# Substitutions in a minibinder against a Lactobacillaceae alpha/beta hydrolase

Target, an alpha/beta hydrolase from Lactobacillaceae (possibly one domain of it): MTKKAYLIHGTSTKDDDWFPWLEKAAAPEIKVDRLDLPNPFDPDQQQWNQAVDAQIPVEDGITIIAHSLGCVTALCYVERHQIKGVKLILVGAFVDNLPAYPE

Starting minibinder: MIKIYIVFYKDGEYYAIEEIYDGDKLIEKELKKYTLKELFALAFDLPPDYKNGDKYAELFEKNGLFNFIIIEID

This is the structural model for those sequences.
């Protein structure tokens, strides 16, 4: 069974960085749906929250991959919807925003 | 329950600080060493010898992505 993941970009587009490469490399084992968030170079938290609500199904057992600023959006989404069985992969999150260990 | 893997890179090796929370209460904490391939298998619920694992690891290393966090929410 193909696993599904949703990718939330940072202050770039869904077509930048490693996002299309991950989608291609993960297929067919993992189907990565790249989200398209508005105004990625001048992001607004409410607009991004609304966009992820529209693009990610509220279902148990999904995987969310997020980069940079998208990590904040991903955490807010999971908290807002109280999703169970979810897995988050947060890439490029600033260490001082989370309980960080050493060095 | 929430399980958190705080992945970091040190001296050529990948490590994860693994924490298990029951609500707000930390009930387990360990430090373990991983290959990046193993971490991706963990993240995507794949067998450790899955295809394309080296490719994913190479992608992250090439892009300087040495720190990431995996969170599992029950």
């Amino acid at each position: 069974m193909t696993k599904k993941a949703y990718l939330i970009h940072g202050t770039s587009t869904k077509d930048d960085d490693w996002f299309p490469w991950l989608e291609k490399a993960a297929a067919p084992e993992i189907k990565v749906d790249r989200l398209d968030l508005p105004n990625p170079f001048d992001p607004d938290q409410q607009q991004w929250n609304q966009a992820v609500d529209a693009q990610i199904p509220v279902e148990d057992g999904i995987t969310i991959i997020a980069h940079s600023l998208g990590c904040v959006t991903a955490l807010c989404y999971v908290e807002r919807h109280q999703i169970k069985g979810v897995k988050l992969i947060l890439v490029g999150a600033f260490v001082d925003n989370l309980p960080a260990y050493p060095e | 329950m929430i399980k958190i893997y705080i992945v970091f890179y040190k001296d050529g090796e990948y490590y994860a600080i693994e924490e298990i929370y029951d609500g707000d209460k930390l009930i387990e904490k360990e430090l373990k060493k991983y290959t990046l391939k193993e971490l991706f298998a963990l993240a995507f619920d794949l067998p450790p010898d899955y295809k394309n694992g080296d490719k994913y690891a190479e992608l992250f290393e090439k892009n300087g992505l040495f720190n990431f966090i995996i969170i599992e929410i029950d």

All structures and binding changes here are a computer model's predictions, not measurements.

## Round 1: Y56M

What follows when methionine replaces Tyr56 in the binder's second helix?

Prediction: Binding is stronger, and Y56M enters the working design. Tyrosine packs against target Ala25 and Ala26 and hydrogen-bonds to their backbone. Methionine gives up those bonds but keeps the packing and reaches target Leu22. A flexible, nonpolar chain probably fits this helix surface better.

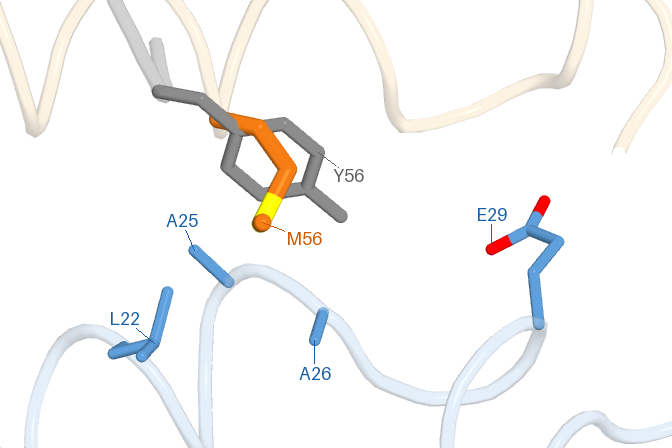
Y56M beside target Leu22, Ala25, Ala26 and Glu29, with the old side chain gray, the new one orange and target residues blue. Dashes in these pictures mark polar contacts in a single prediction; the text counts only contacts that most of the models share.

## Round 2: F44L

Can leucine stand in for Phe44 in the binder's first helix?

Prediction: The variant is less likely to bind, by the model, so Phe44 stays. Leucine retains contact with target Ile30, Thr63 and Ile89 but loses Ala5 and Ile65. It seems too small for this largely hydrophobic patch.

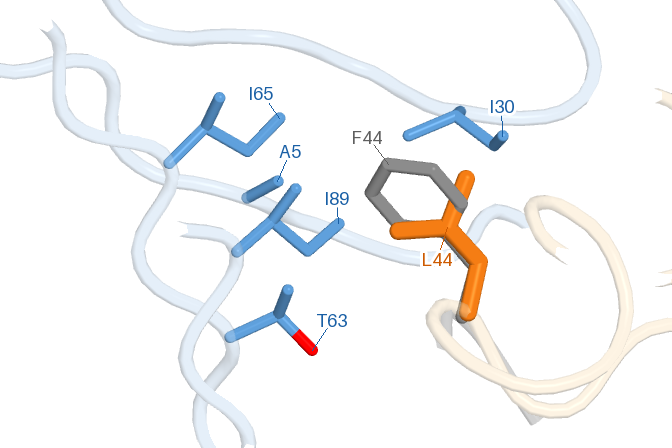
F44L with target Ala5, Ile30, Thr63, Ile65 and Ile89.

## Round 3: I73F

How does phenylalanine fare at position 73, in the binder's fourth strand?

Prediction: Binding is essentially unchanged, and Ile73 remains. Both residues pack against target Val78 and Val86 and make backbone hydrogen bonds with Gly85 and Val86. The ring also reaches target Leu88, without evident benefit.

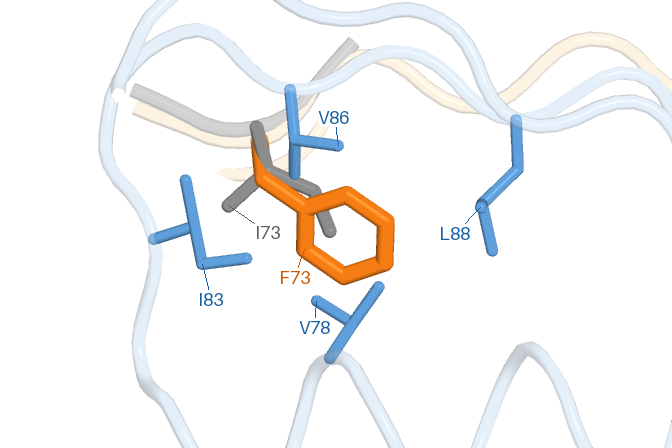
I73F with target Val78, Ile83, Val86 and Leu88.

## Round 4: Y9F and Y50F

What happens when binder Tyr9, in the first strand, and Tyr50, in a loop, lose their hydroxyls?

Prediction: Binding is stronger, and both substitutions are kept. Position 9 has no lasting target contact either way. Phe50 rests against target Glu29, which tyrosine only grazes, and binder Met56 now reaches target Ile30. Closer packing may explain the gain, though neither substitution is tested alone.

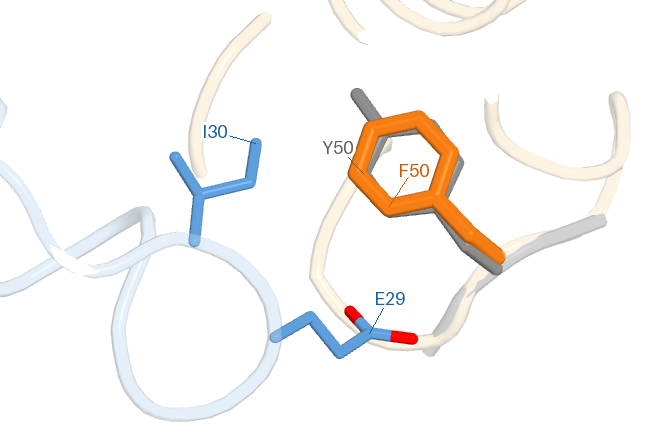
Y50F with target Glu29 and Ile30.

## Round 5: A43E, M56D and L65F

How does the binder respond to an acid in each helix and a ring at loop position 65?

Prediction: Binding is much weaker, and the working design stands. Asp56 only brushes the target, giving up methionine's packing on Leu22, Ala25, Ala26 and Ile30. Glu43 moves a backbone hydrogen bond from target Thr63 to Lys87, while Phe65 keeps target Trp18 and adds Val91. Charge beside nonpolar surfaces is a plausible cause, but the effects cannot be separated.

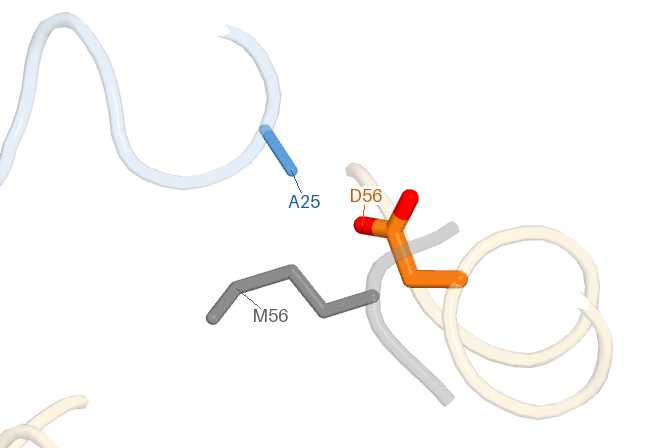
M56D near target Ala25, with the old binder laid onto the new pose.

## Round 6: L42E, F44E and I73Q

What if binder Leu42, Phe44 and Ile73 all become polar?

Prediction: The model finds binding far less likely, and none is adopted. Glu42 loses leucine's backbone bond to target Lys87. Glu44 hydrogen-bonds to target Thr63 but abandons the ring's hydrophobic patch. Gln73 preserves the strand pairing without packing on target Val78 and Val86. Together they probably remove too much nonpolar contact.

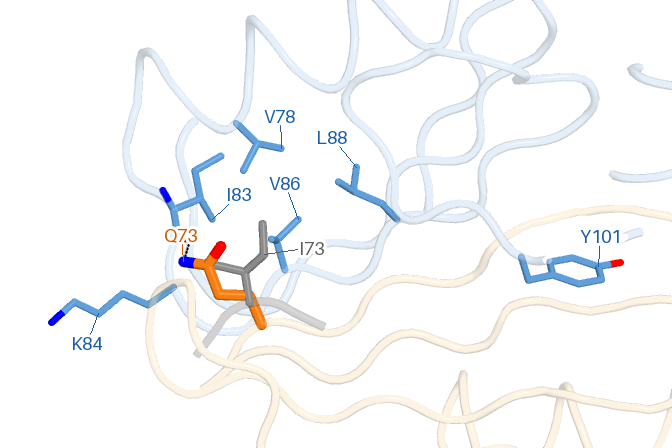
I73Q with target Val78, Ile83, Lys84, Val86, Leu88 and Tyr101.

## Round 7: N52Y and N67S

What comes of replacing binder Asn52, in the second helix, and Asn67, in a loop?

Prediction: Binding is weaker, so both asparagines stay. Asn52 hydrogen-bonds with target Ala27 and Glu29, whereas tyrosine only packs along Ala27, Pro28 and Glu29. Ser67 loses a faint touch on target Val91 and Gly92. The missing hydrogen bonds may matter most, although the pair leaves that open.

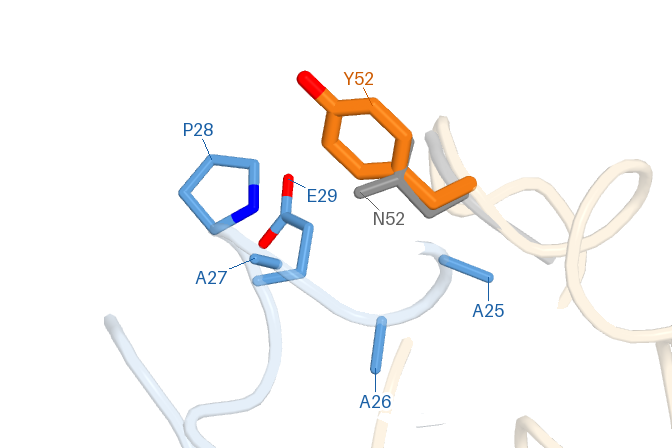
N52Y with target Ala25, Ala26, Ala27, Pro28 and Glu29.

## Round 8: D45E

Does lengthening the acid at binder loop position 45 matter?

Prediction: Binding stays about level, and Asp45 is retained. Glutamate keeps the backbone hydrogen bond to target Lys3 but shifts the salt bridge from Lys3 to Lys87. Either lysine appears to be an adequate partner.

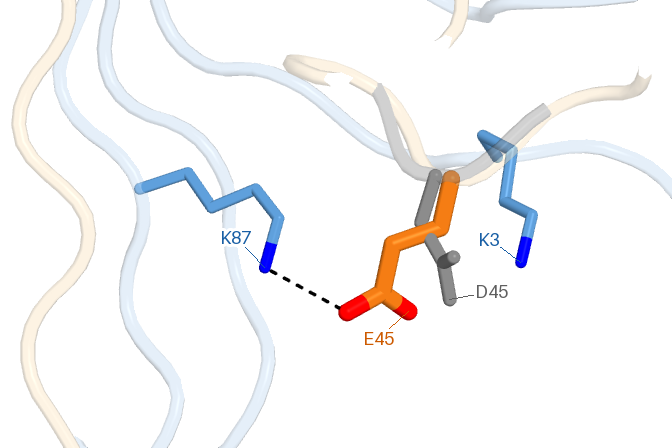
D45E with target Lys3 and Lys87.

## Round 9: E30R, L42P and I73F

How does I73F fare alongside arginine in the binder's third strand and proline in its first helix?

Prediction: Binding is stronger, and all three join the working design. Position 30 has no persistent target contact before or after. Pro42 loses the backbone bond to target Lys87, Phe73 again adds Leu88, and binder Asn52 gains a hydrogen bond to target Ala25. Since I73F alone is neutral, the other substitutions probably contribute, but the contacts do not clearly show how.

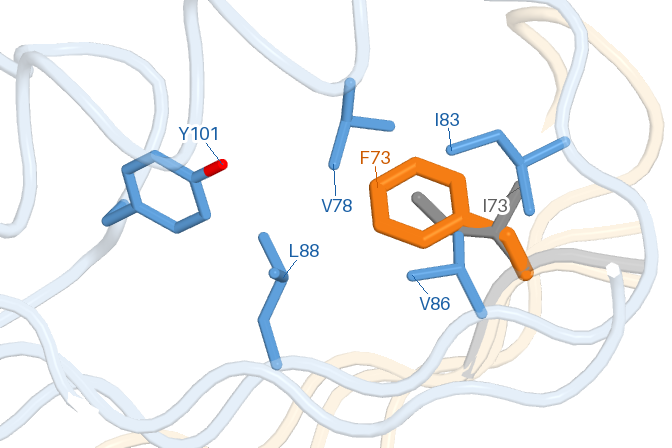
I73F with target Val78, Ile83, Val86, Leu88 and Tyr101.

## Round 10: A43S, D45E and F60L

What results from combining D45E with serine in the binder's first helix and leucine in its second?

Prediction: Binding is far weaker, and the set is dropped. The pose shifts: Ser43 loses alanine's contacts with target Thr63 and Ile89, and Glu45 has no stable partner. Leu60 packs on target Trp18 and Leu22, where phenylalanine only skims Leu22. The earlier tolerance of D45E points toward the other substitutions, or the combination.

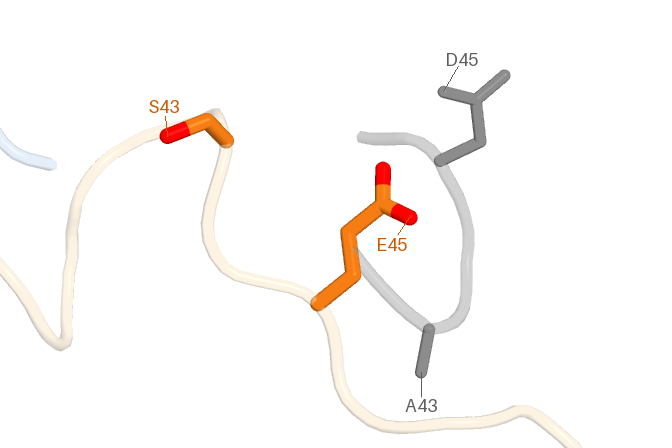
A43S and D45E, with the old binder laid onto the new pose and no target residue close enough to draw.

## Round 11: A43S and L65N

What happens with polar side chains in place of binder Ala43 and Leu65?

Prediction: Binding is much less likely, by the model, and both are rejected. Ala43 ordinarily packs on target Ile89, and Leu65 on Trp18. The variant cannot be placed reliably, so its contacts are unknown, though weakening both nonpolar footholds could explain the result.

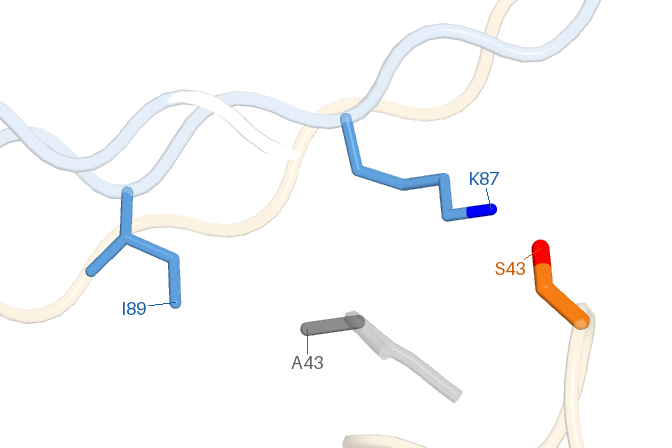
A43S near target Lys87 and Ile89, with the variant laid onto the earlier design's pose.

## Round 12: I17V

What does trimming Ile17 in the binder's second strand do?

Prediction: Binding hardly changes, and Ile17 stays. Neither side chain holds a contact with the target here, which probably explains the indifference.

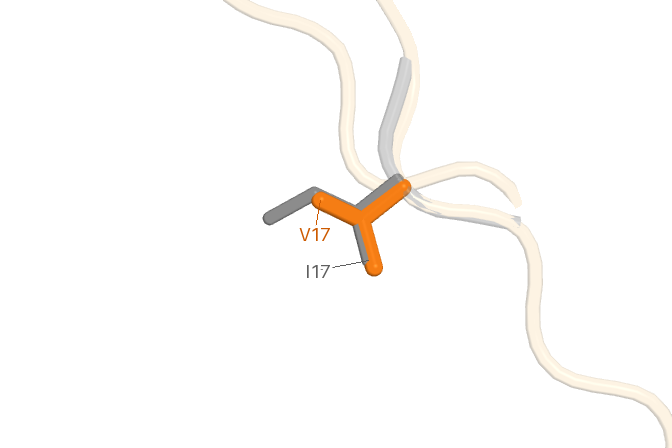
I17V, with no target residue near enough to draw.

## Round 13: L46D

How does aspartate compare with binder Leu46, a loop residue near target Lys3?

Prediction: Binding is much weaker, so leucine remains. Aspartate forms a salt bridge with target Lys3 but forfeits packing on Lys3 and Ile30. The pose shifts, and binder Phe44 loses target Ala5 and Ile65. The charge pair apparently cannot repay the lost hydrophobic contact.

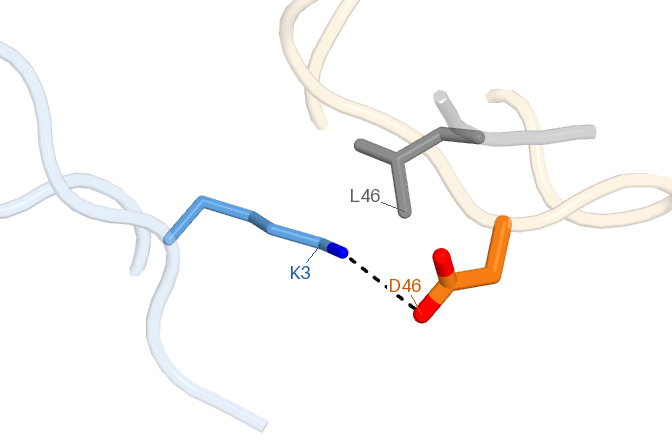
L46D with target Lys3, the old binder laid onto the new pose.

## Round 14: M56Y

What happens when tyrosine returns to binder position 56?

Prediction: The model makes binding far less likely, and Met56 is kept. Tyrosine packs on target Leu22 and Ala26 but misses Ala25 and Ile30, and its original hydrogen bonds do not return. Binder Asn52 also loses packing. As in round 1, the rigid ring seems the poorer fit.

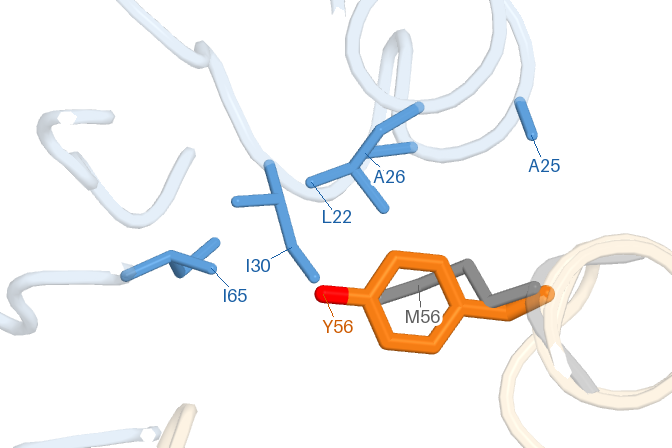
M56Y with target Leu22, Ala25, Ala26, Ile30 and Ile65.

## Round 15: L65G

What is the effect of removing the side chain of binder Leu65?

Prediction: Binding is far weaker, and the working design holds. Glycine loses the contact with target Trp18, and binder Leu59 comes away from target Leu22. Leucine probably anchors this loop, which glycine may also make more flexible.

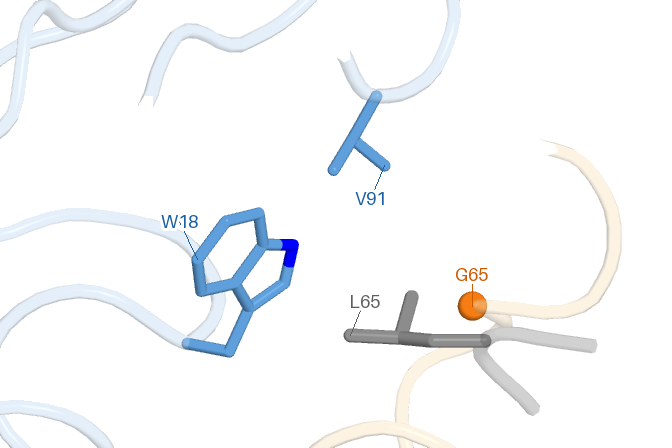
L65G with target Trp18 and Val91.

## Round 16: F50Y and I70F

How does the binder take a restored hydroxyl at position 50 and a ring in its fourth strand?

Prediction: Binding is much weaker, and neither is carried forward. Tyr50 packs on target Glu29 as phenylalanine does. Phe70 leans on target Lys87, whereas isoleucine lightly touches Leu88 and Ile89. Binder Met56 loses target Leu22, but the contacts do not readily explain so large a drop.

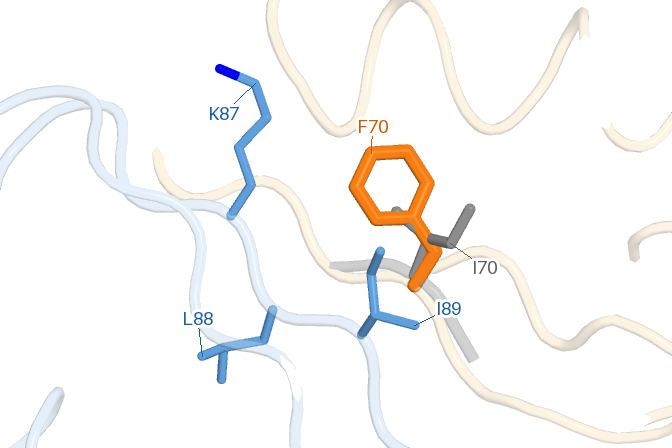
I70F with target Lys87, Leu88 and Ile89.

## The resulting design

The best design is that of round 9, carrying Y9F, E30R, L42P, Y50F, Y56M and I73F. Its interface is confidently modelled, and its predicted binding is much stronger than the starting binder's.

Final sequence: MIKIYIVFFKDGEYYAIEEIYDGDKLIEKRLKKYTLKELFAPAFDLPPDFKNGDKMAELFEKNGLFNFIIIEFD

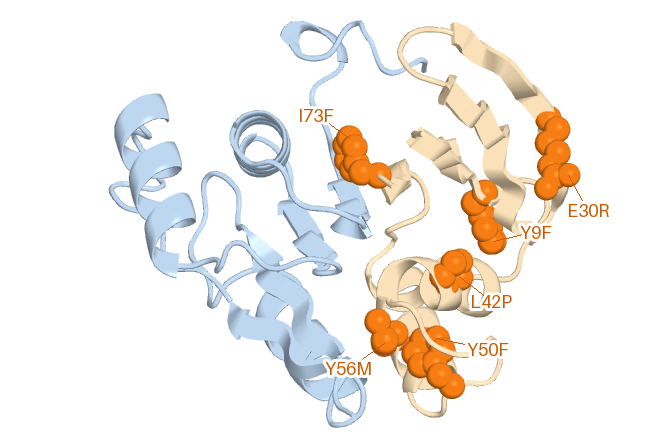
The final complex, target pale blue and binder pale orange, with side chains that differ from the start as orange spheres.

## What this target wants

The predictions favor hydrophobic anchors on the binder: phenylalanine at 44 against the target patch around Ile30, Ile65 and Ile89, leucine at 46 against Ile30, methionine at 56 along Leu22, Ala25 and Ala26, and leucine at 65 against Trp18. Binder residues 69, 71 and 73 pair their backbone with the target strand from Gly85 to Leu90, and either isoleucine or phenylalanine suits 73.

Around these, the model accepts either acid at binder position 45, facing target Lys3 or Lys87. On evidence from combined substitutions only, it favors Ala43, Phe50, a hydrogen-bonding Asn52 and Ile70. It disfavors shrinking Phe44 or Leu65, placing tyrosine at 56, and trading nonpolar packing for charge, even when a salt bridge results.